User: Here are the two sequences.

Target, a DUF2787 family protein from the Vibrio harveyi group: MKVNYSELKAVFNLCSLEKLVAYHVDEIALNDDLQSFTLRFSPSGQPCQPVDIRVHRSHGEAWKVRYLTTYDSEQNTEAYFHFHFVHGWFYQSDIGACELLHPEVCQLFQSWLKGFIHQLRNDCYQPPQLILLASSNSN

Starting design, an 88-residue minibinder: MSEFVEEAEEFIEELLKHADEEDEHEKKAAVKYIVSRLEQEIEYVEKNGVVSPRERKIYKDFKKELRKAKTLETLLKVVRKYKKKLSQ

The two are predicted to dock like this:
């Protein structure tokens, strides 16, 4: 079941993620026809978790956050945290799954986001990589 | 329980219909989410419901196979198998 993005934006304060994405996108010349991509944050030799932020848009619209996923390590392809802002999913490898709008999930996300921003400011991550879906029709 | 398993089957089928809209990482997360929700429901029924010895064994086996599923396709097969076993 999909959820209303405006409601999630207010509840989860997604403006911070949107600003982070905009900051990194301003440094990259994106194709105006591009409708989705992932920013991948890989640790720079620090004990921090890799982070994927996937964004999407309809043509001519602003970028929206589709999901945010963390991993135990750069080698692990299974989510440690997963926040899906389209399907309304939350998953954590030790806790399990529930609806994204569960009250404790918002609190967890805000705590996690503060830590992530702190780690970015302390150079715990390499510059993010831009990742396109395999189905891209680019040359 | 059978309604929950049918809902999971329908959801997996819907995701597979639109697989070109989902990336590989997103599909892996979907598997984890659905497995976790199915395990939670099984455990709830085991603790709070009237469960025969036959059903308890079916639930034990179902949980074992759910933990092994790594793709939406494999998960659908497991869900269908145990939907049938629970209806017998």
């Amino acid at each position: 079941m999909k959820v209303n993005y405006s409601e999630l934006k207010a509840v989860f304060n997604l403006c911070s993620l949107e600003k982070l994405v905009a900051y990194h996108v301003d440094e990259i010349a994106l194709n105006d026809d591009l409708q989705s991509f992932t920013l991948r944050f890989s640790p720079s030799g620090q004990p921090c978790q890799p982070v994927d932020i996937r964004v999407h848009r309809s043509h001519g619209e602003a970028w929206k956050v589709r999901y945010l996923t963390t991993y135990d390590s750069e080698q692990n392809t299974e989510a440690y945290f997963h926040f899906h802002f389209v399907h309304g999913w939350f998953y954590q490898s030790d806790i399990g799954a529930c609806e994204l709008l569960h009250p404790e999930v918002c609190q967890l996300f805000q705590s996690w986001l503060k830590g992530f921003i702190h780690q970015l400011r302390n150079d715990c991550y390499q510059p993010p990589q831009l990742i396109l879906l395999a189905s891209s029709n680019s040359n | 329980m059978s309604e929950f398993v049918e809902e999971a089957e329908e959801f997996i089928e819907e995701l597979l219909k639109h697989a070109d809209e989902e990336d590989e990482h997103e599909k892996k997360a979907a598997v984890k989410y659905i497995v976790s929700r199915l395990e939670q429901e099984i455990e709830y029924v085991e603790k709070n419901g009237v469960v025969s010895p036959r059903e308890r064994k079916i639930y034990k086996d179902f949980k074992k196979e759910l933990r092994k599923a790594k793709t939406l396709e494999t998960l659908l097969k497991v869900v269908r198998k145990y939907k049938k076993k629970l209806s017998q």

Where does the binder sit?

Advisor: It lies against the target's strands and nearby loops. The site includes the target's aromatic Y67, W89 and Y91, histidines H82, H84 and H87, and charged R54, R66 and E78. The binder meets it with helix 2, part of helix 1 and the loop between them. All structures and binding outcomes here are computed estimates, and none has been measured.

User: The first round makes the edit D23->Y in the binder's loop. Would that be a step backward?

Advisor: Yes, predicted binding worsens. D23 forms a salt bridge with the target's R54, hydrogen-bonds to its Y67 and rests against Y67 and L133. The variant has no reliable pose, so its contacts are unknown. Tyrosine removes the negative charge and adds bulk, either of which could hurt beside an arginine. The starting design remains the parent sequence, the best so far and the base for the next edit.

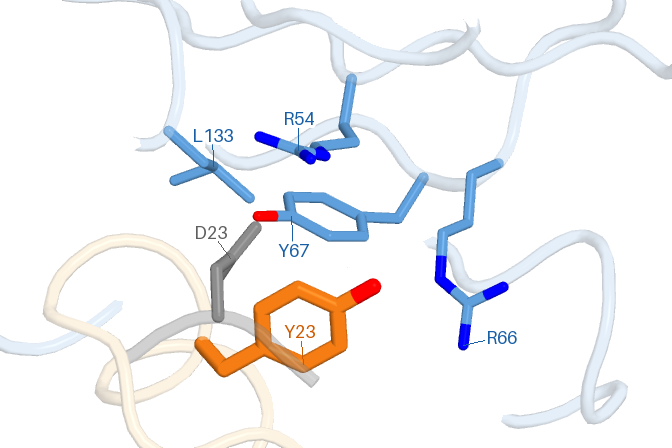
D23->Y near the target's R54, R66, Y67 and L133, with the old side chain gray, the new one orange and target residues blue. Here and below, any dashes link polar atoms that lie close in one sampled model; the text counts only contacts that most of the models share.

User: How should Y33->K, in helix 2, rank against the parent sequence?

Advisor: Far below it in predicted binding. The Y33 ring lies against the target's W89, A97 and C98, a largely nonpolar patch. With lysine, the binder cannot be placed with confidence. A flexible, charged side chain is probably a poor substitute for a broad ring there, so Y33 stays.

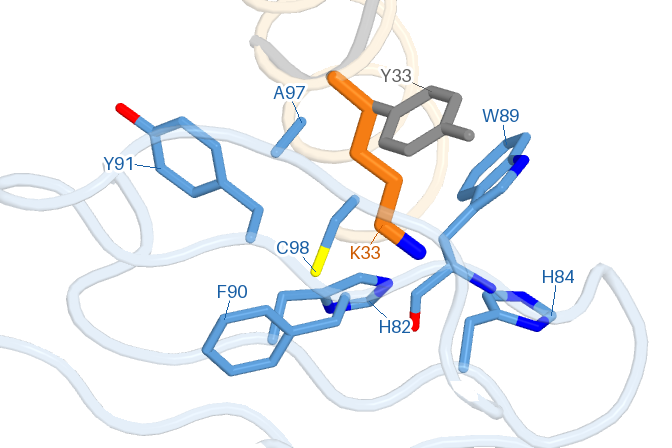
Y33->K, with the variant laid onto the earlier design's pose, near the target's H82, W89, Y91, A97 and C98.

User: Is the A29->M variant, also in helix 2, a poorer binder than the parent sequence?

Advisor: No, it is predicted to be a far better one. The binder's alanine reaches only the target's H82, whereas methionine contacts A79, H82 and Y91. Its long, flexible, nonpolar side chain seems to fill space that alanine leaves empty. The binder's H25 also settles against the target's Y67 and T69, hydrogen-bonding to T69. This variant becomes the parent sequence.

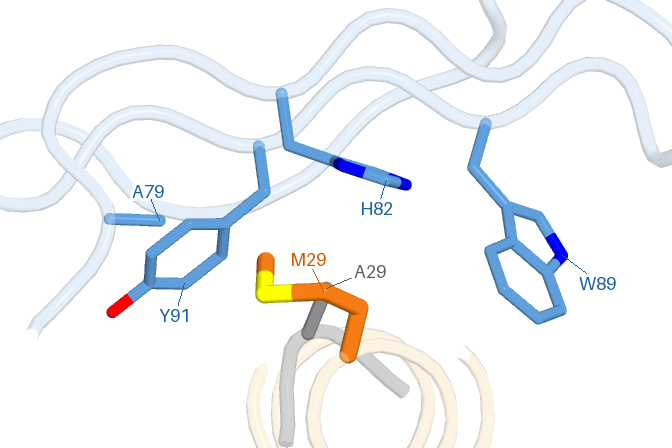
A29->M among the target's A79, H82, W89 and Y91.

User: Would M29->I be a step backward from there?

Advisor: Yes, binding is expected to weaken. Isoleucine keeps the target's H82 and Y91 and picks up W89, but loses A79, while the binder's H25 gains contact with the target's Y71. Isoleucine is also nonpolar, but shorter and branched near the backbone, so reach and shape appear to matter too. M29 is kept.

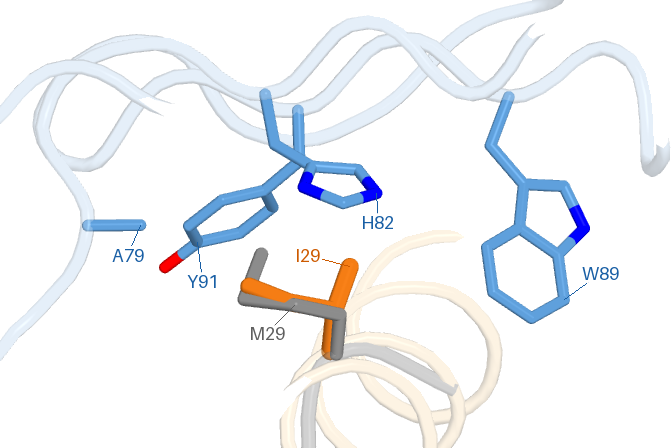
M29->I beside the target's A79, H82, W89 and Y91.

User: Where does F11->Y, in helix 1, rank?

Advisor: Above the parent sequence, by prediction. F11 rests on the target's W89. Tyrosine hydrogen-bonds to W89 instead and leans against the target's M1, while the binder's M29 now touches W89 too. The added hydroxyl plausibly supplies a polar link without giving up a ring for packing. The parent sequence now carries both Y11 and M29.

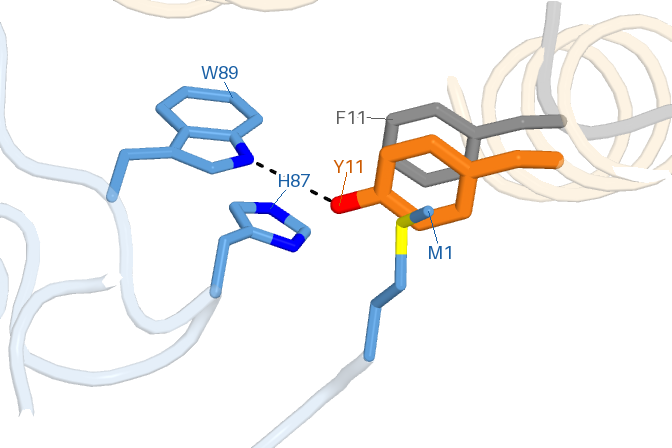
F11->Y near the target's M1, H87 and W89.

User: Does Y33->H make a poorer binder?

Advisor: Yes, a poorer one in the predictions. Histidine touches the same target residues as tyrosine, W89, A97 and C98, though the binder's Y11 loses contact with the target's M1. The smaller, more polar ring may cover this patch less well even with the same neighbours. The edit is dropped.

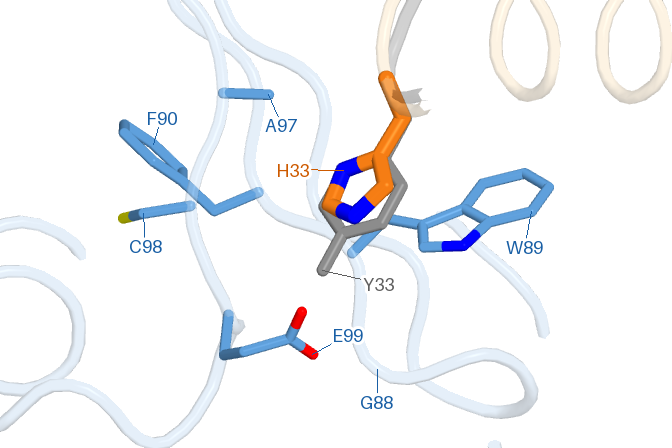
Y33->H with the target's W89, A97, C98 and neighbouring residues.

User: Would M29->K set the binder back?

Advisor: Yes, predicted binding worsens sharply. M29 nestles among the target's A79, H82, W89 and Y91, and the lysine variant yields no dependable pose. Lysine has comparable length but ends in a charge, which is probably costly to bury among those rings. The parent sequence keeps methionine.

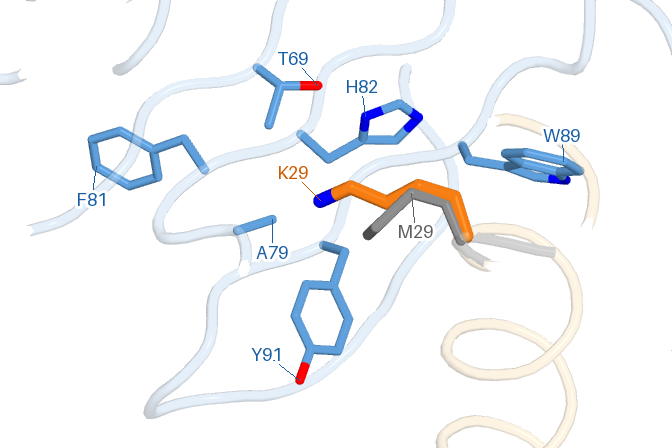
M29->K, with the variant laid onto the earlier design's pose, near the target's A79, H82, W89 and Y91.

User: How does L15->V, in helix 1, compare with the parent sequence?

Advisor: It ranks lower in modelled binding. In this parent sequence L15 only grazes the target's H87, and valine makes no consistent contact with the target. So small a loss hardly explains the result. Valine is less favorable in helices than leucine, which may contribute. L15 stays.

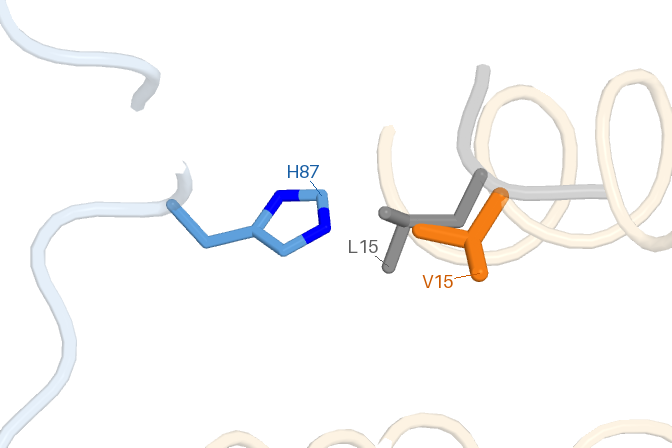
L15->V near the target's H87.

User: Is E22->F, in the binder's loop, a poorer binder?

Advisor: No, it is predicted to be about equivalent. E22 forms a salt bridge with the target's R66 and a hydrogen bond to its H87. Phenylalanine gives up both and lies against H87. Either the new packing compensates or those polar links contribute little. With no clear gain, the edit is not carried forward.

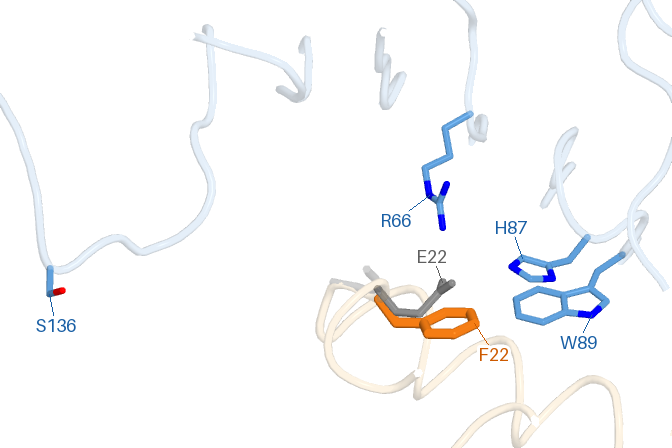
E22->F near the target's R66, H87, W89 and S136.

User: Would E21->D, at the end of helix 1, be a step backward?

Advisor: No, the prediction is more like standing still. Glutamate and aspartate both just brush the target's R66. Shortening a side chain at the fringe while keeping its charge apparently changes little, and the parent sequence is unchanged.

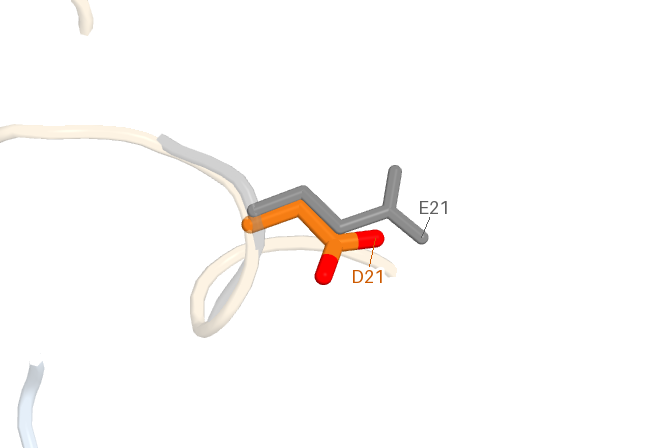
E21->D, with no target residue close enough to be drawn.

User: How should Y33->G be ranked?

Advisor: Far below the parent sequence in computed binding. Where tyrosine covers the target's W89, A97 and C98, glycine scarcely reaches W89 and A97, and the binder's A30 loses its contact with W89 as well. Glycine also tends to loosen helices. Together with lysine and histidine, this suggests the patch needs a large, mostly nonpolar ring. Y33 is retained.

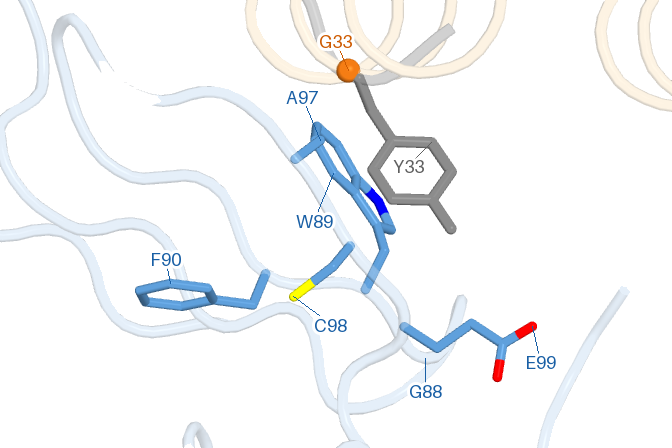
Y33->G facing the target's W89, A97, C98 and neighbouring residues.

User: Does M29->A give a poorer binder, with Y11 in place?

Advisor: Yes, it is predicted to be far poorer. Alanine touches the target's H82 and W89 but no longer A79 or Y91. Elsewhere, the binder's Y11 loses the target's M1, and E22 loses its links to R66 and H87. The binder's H25 gains hydrogen bonds to the target's R40 and Y71, apparently without making up the loss. Methionine seems to help seat the wider interface, and it stays.

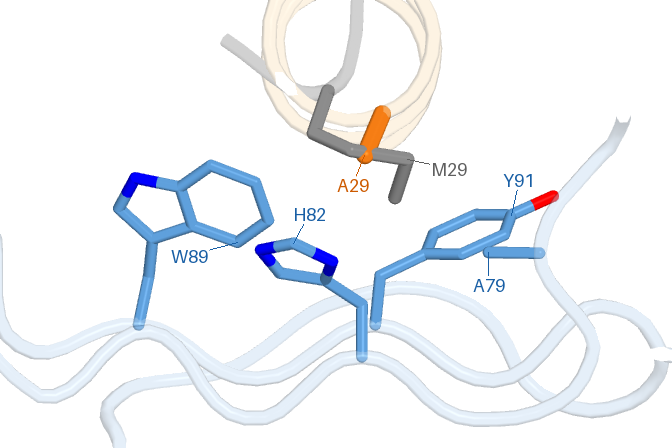
M29->A among the target's A79, H82, W89 and Y91.

User: Would L15->Y be a step backward?

Advisor: No, predicted binding holds about steady. Tyrosine lies against the target's H87 and W89, where leucine only skims H87. Extra contact brings no evident benefit, so this position seems to tolerate a larger side chain without rewarding it. The parent sequence keeps leucine.

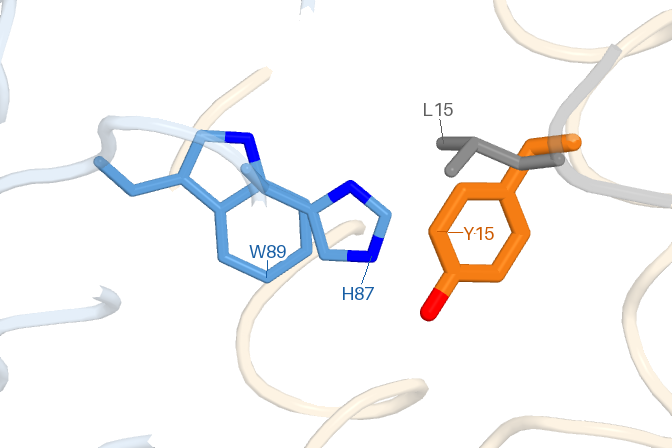
L15->Y beside the target's H87 and W89.

User: Where does E22->I rank against the parent sequence?

Advisor: Below it, according to the prediction. Isoleucine gives up glutamate's links to the target's R66 and H87, and only brushes R66, S135 and S136. The binder's Y11 gains a hydrogen bond and packing with H87, and its E26 packs against the target's H84. However, the binder's Y33 loses contact with C98, and its S36 loses packing with A97.

Phenylalanine also lacks the salt bridge without a penalty, so charge alone is an unlikely explanation. The branched side chain may instead strain the loop and shift helix 2. The edit is dropped.

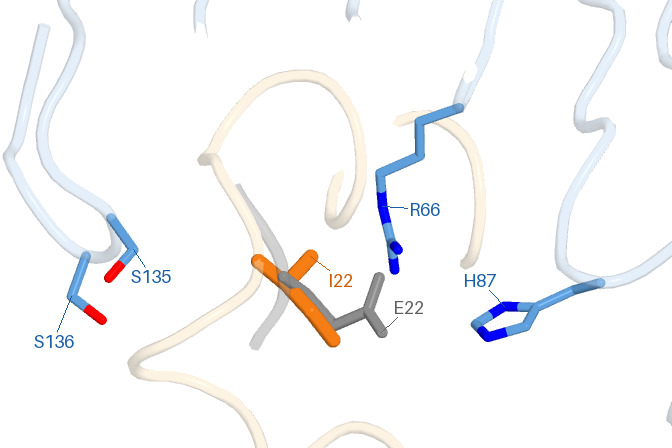
E22->I near the target's R66, H87, S135 and S136.

User: Is the E22->S variant a poorer binder?

Advisor: No, it is expected to bind about as well. Serine makes only glancing contact with the target's R66, with neither the salt bridge nor the hydrogen bond to H87. Since it offers little packing in exchange, those links appear dispensable. Nothing is gained either, so E22 stays.

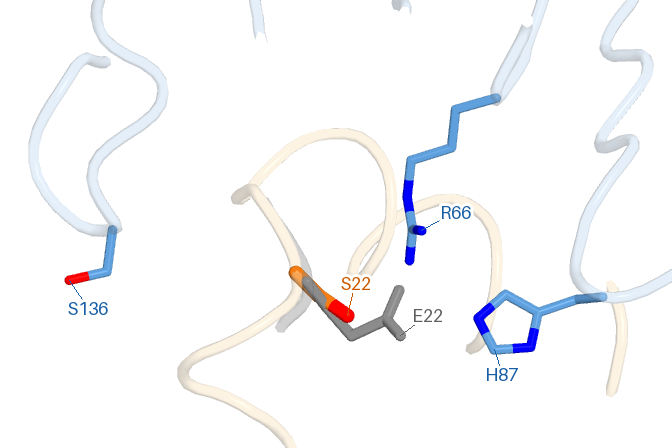
E22->S near the target's R66, H87 and S136.

User: Would A19->S, in helix 1, be a step backward?

Advisor: No, modelled binding stays about level. Neither residue makes lasting contact with the target, although the binder's D23 gains a contact with the target's L133. A small change away from the interface seems to matter little, and it is not carried forward.

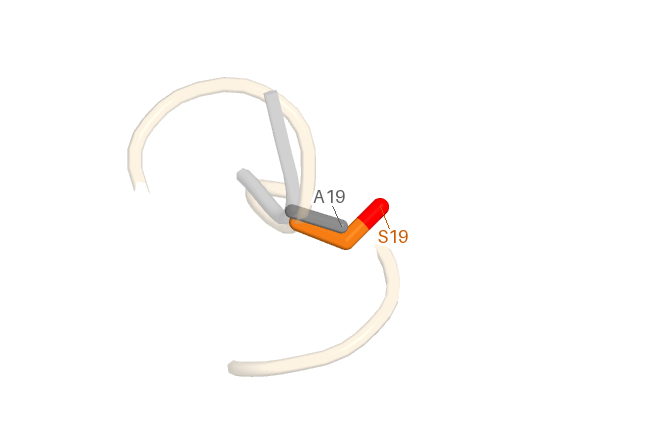
A19->S, with no target residue near enough to be drawn.

User: Which design comes out best overall?

Advisor: The one carrying A29->M and F11->Y. It is predicted to bind far better than the starting design, and its interface is modelled with confidence.

Final design: MSEFVEEAEEYIEELLKHADEEDEHEKKMAVKYIVSRLEQEIEYVEKNGVVSPRERKIYKDFKKELRKAKTLETLLKVVRKYKKKLSQ

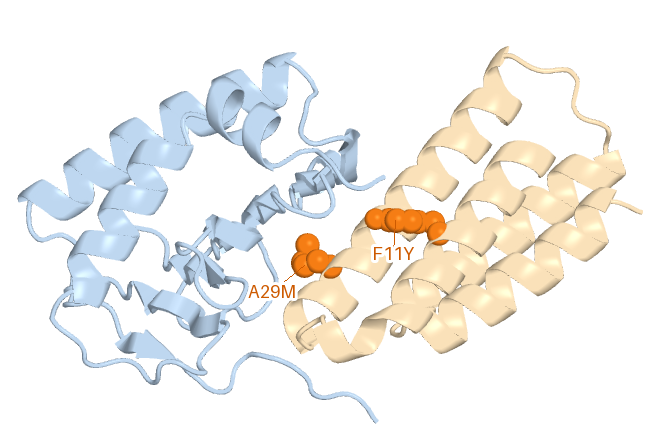
The whole final complex, with the target pale blue, the binder pale orange and the side chains that differ from the start as orange spheres.

User: What does this target want from a binder?

Advisor: The predictions favor close packing around the target's W89 and Y91. Binder position 29 does best with methionine, long and uncharged, reaching A79, H82, W89 and Y91. Position 33 favors tyrosine's broad ring over W89, A97 and C98. At position 11, tyrosine is preferred to phenylalanine, hydrogen-bonding to W89 and touching M1.

Polar contacts surround that core. The binder's D23, paired with the target's R54 and Y67, looks worth keeping, though only tyrosine is tried in its place. The binder's E26 pairs with R66, its K28 and K32 with E78, and its S36 and Q40 hydrogen-bond to the backbone of A97, but no round tests these.

Binder positions 19 and 21 accept the small changes tried, 22 accepts serine or phenylalanine, and 15 accepts tyrosine, all without predicted gain. The predictions argue against lysine at 29 or 33, smaller side chains at either, and the branched residues tried: valine at 15 and isoleucine at 22 or 29.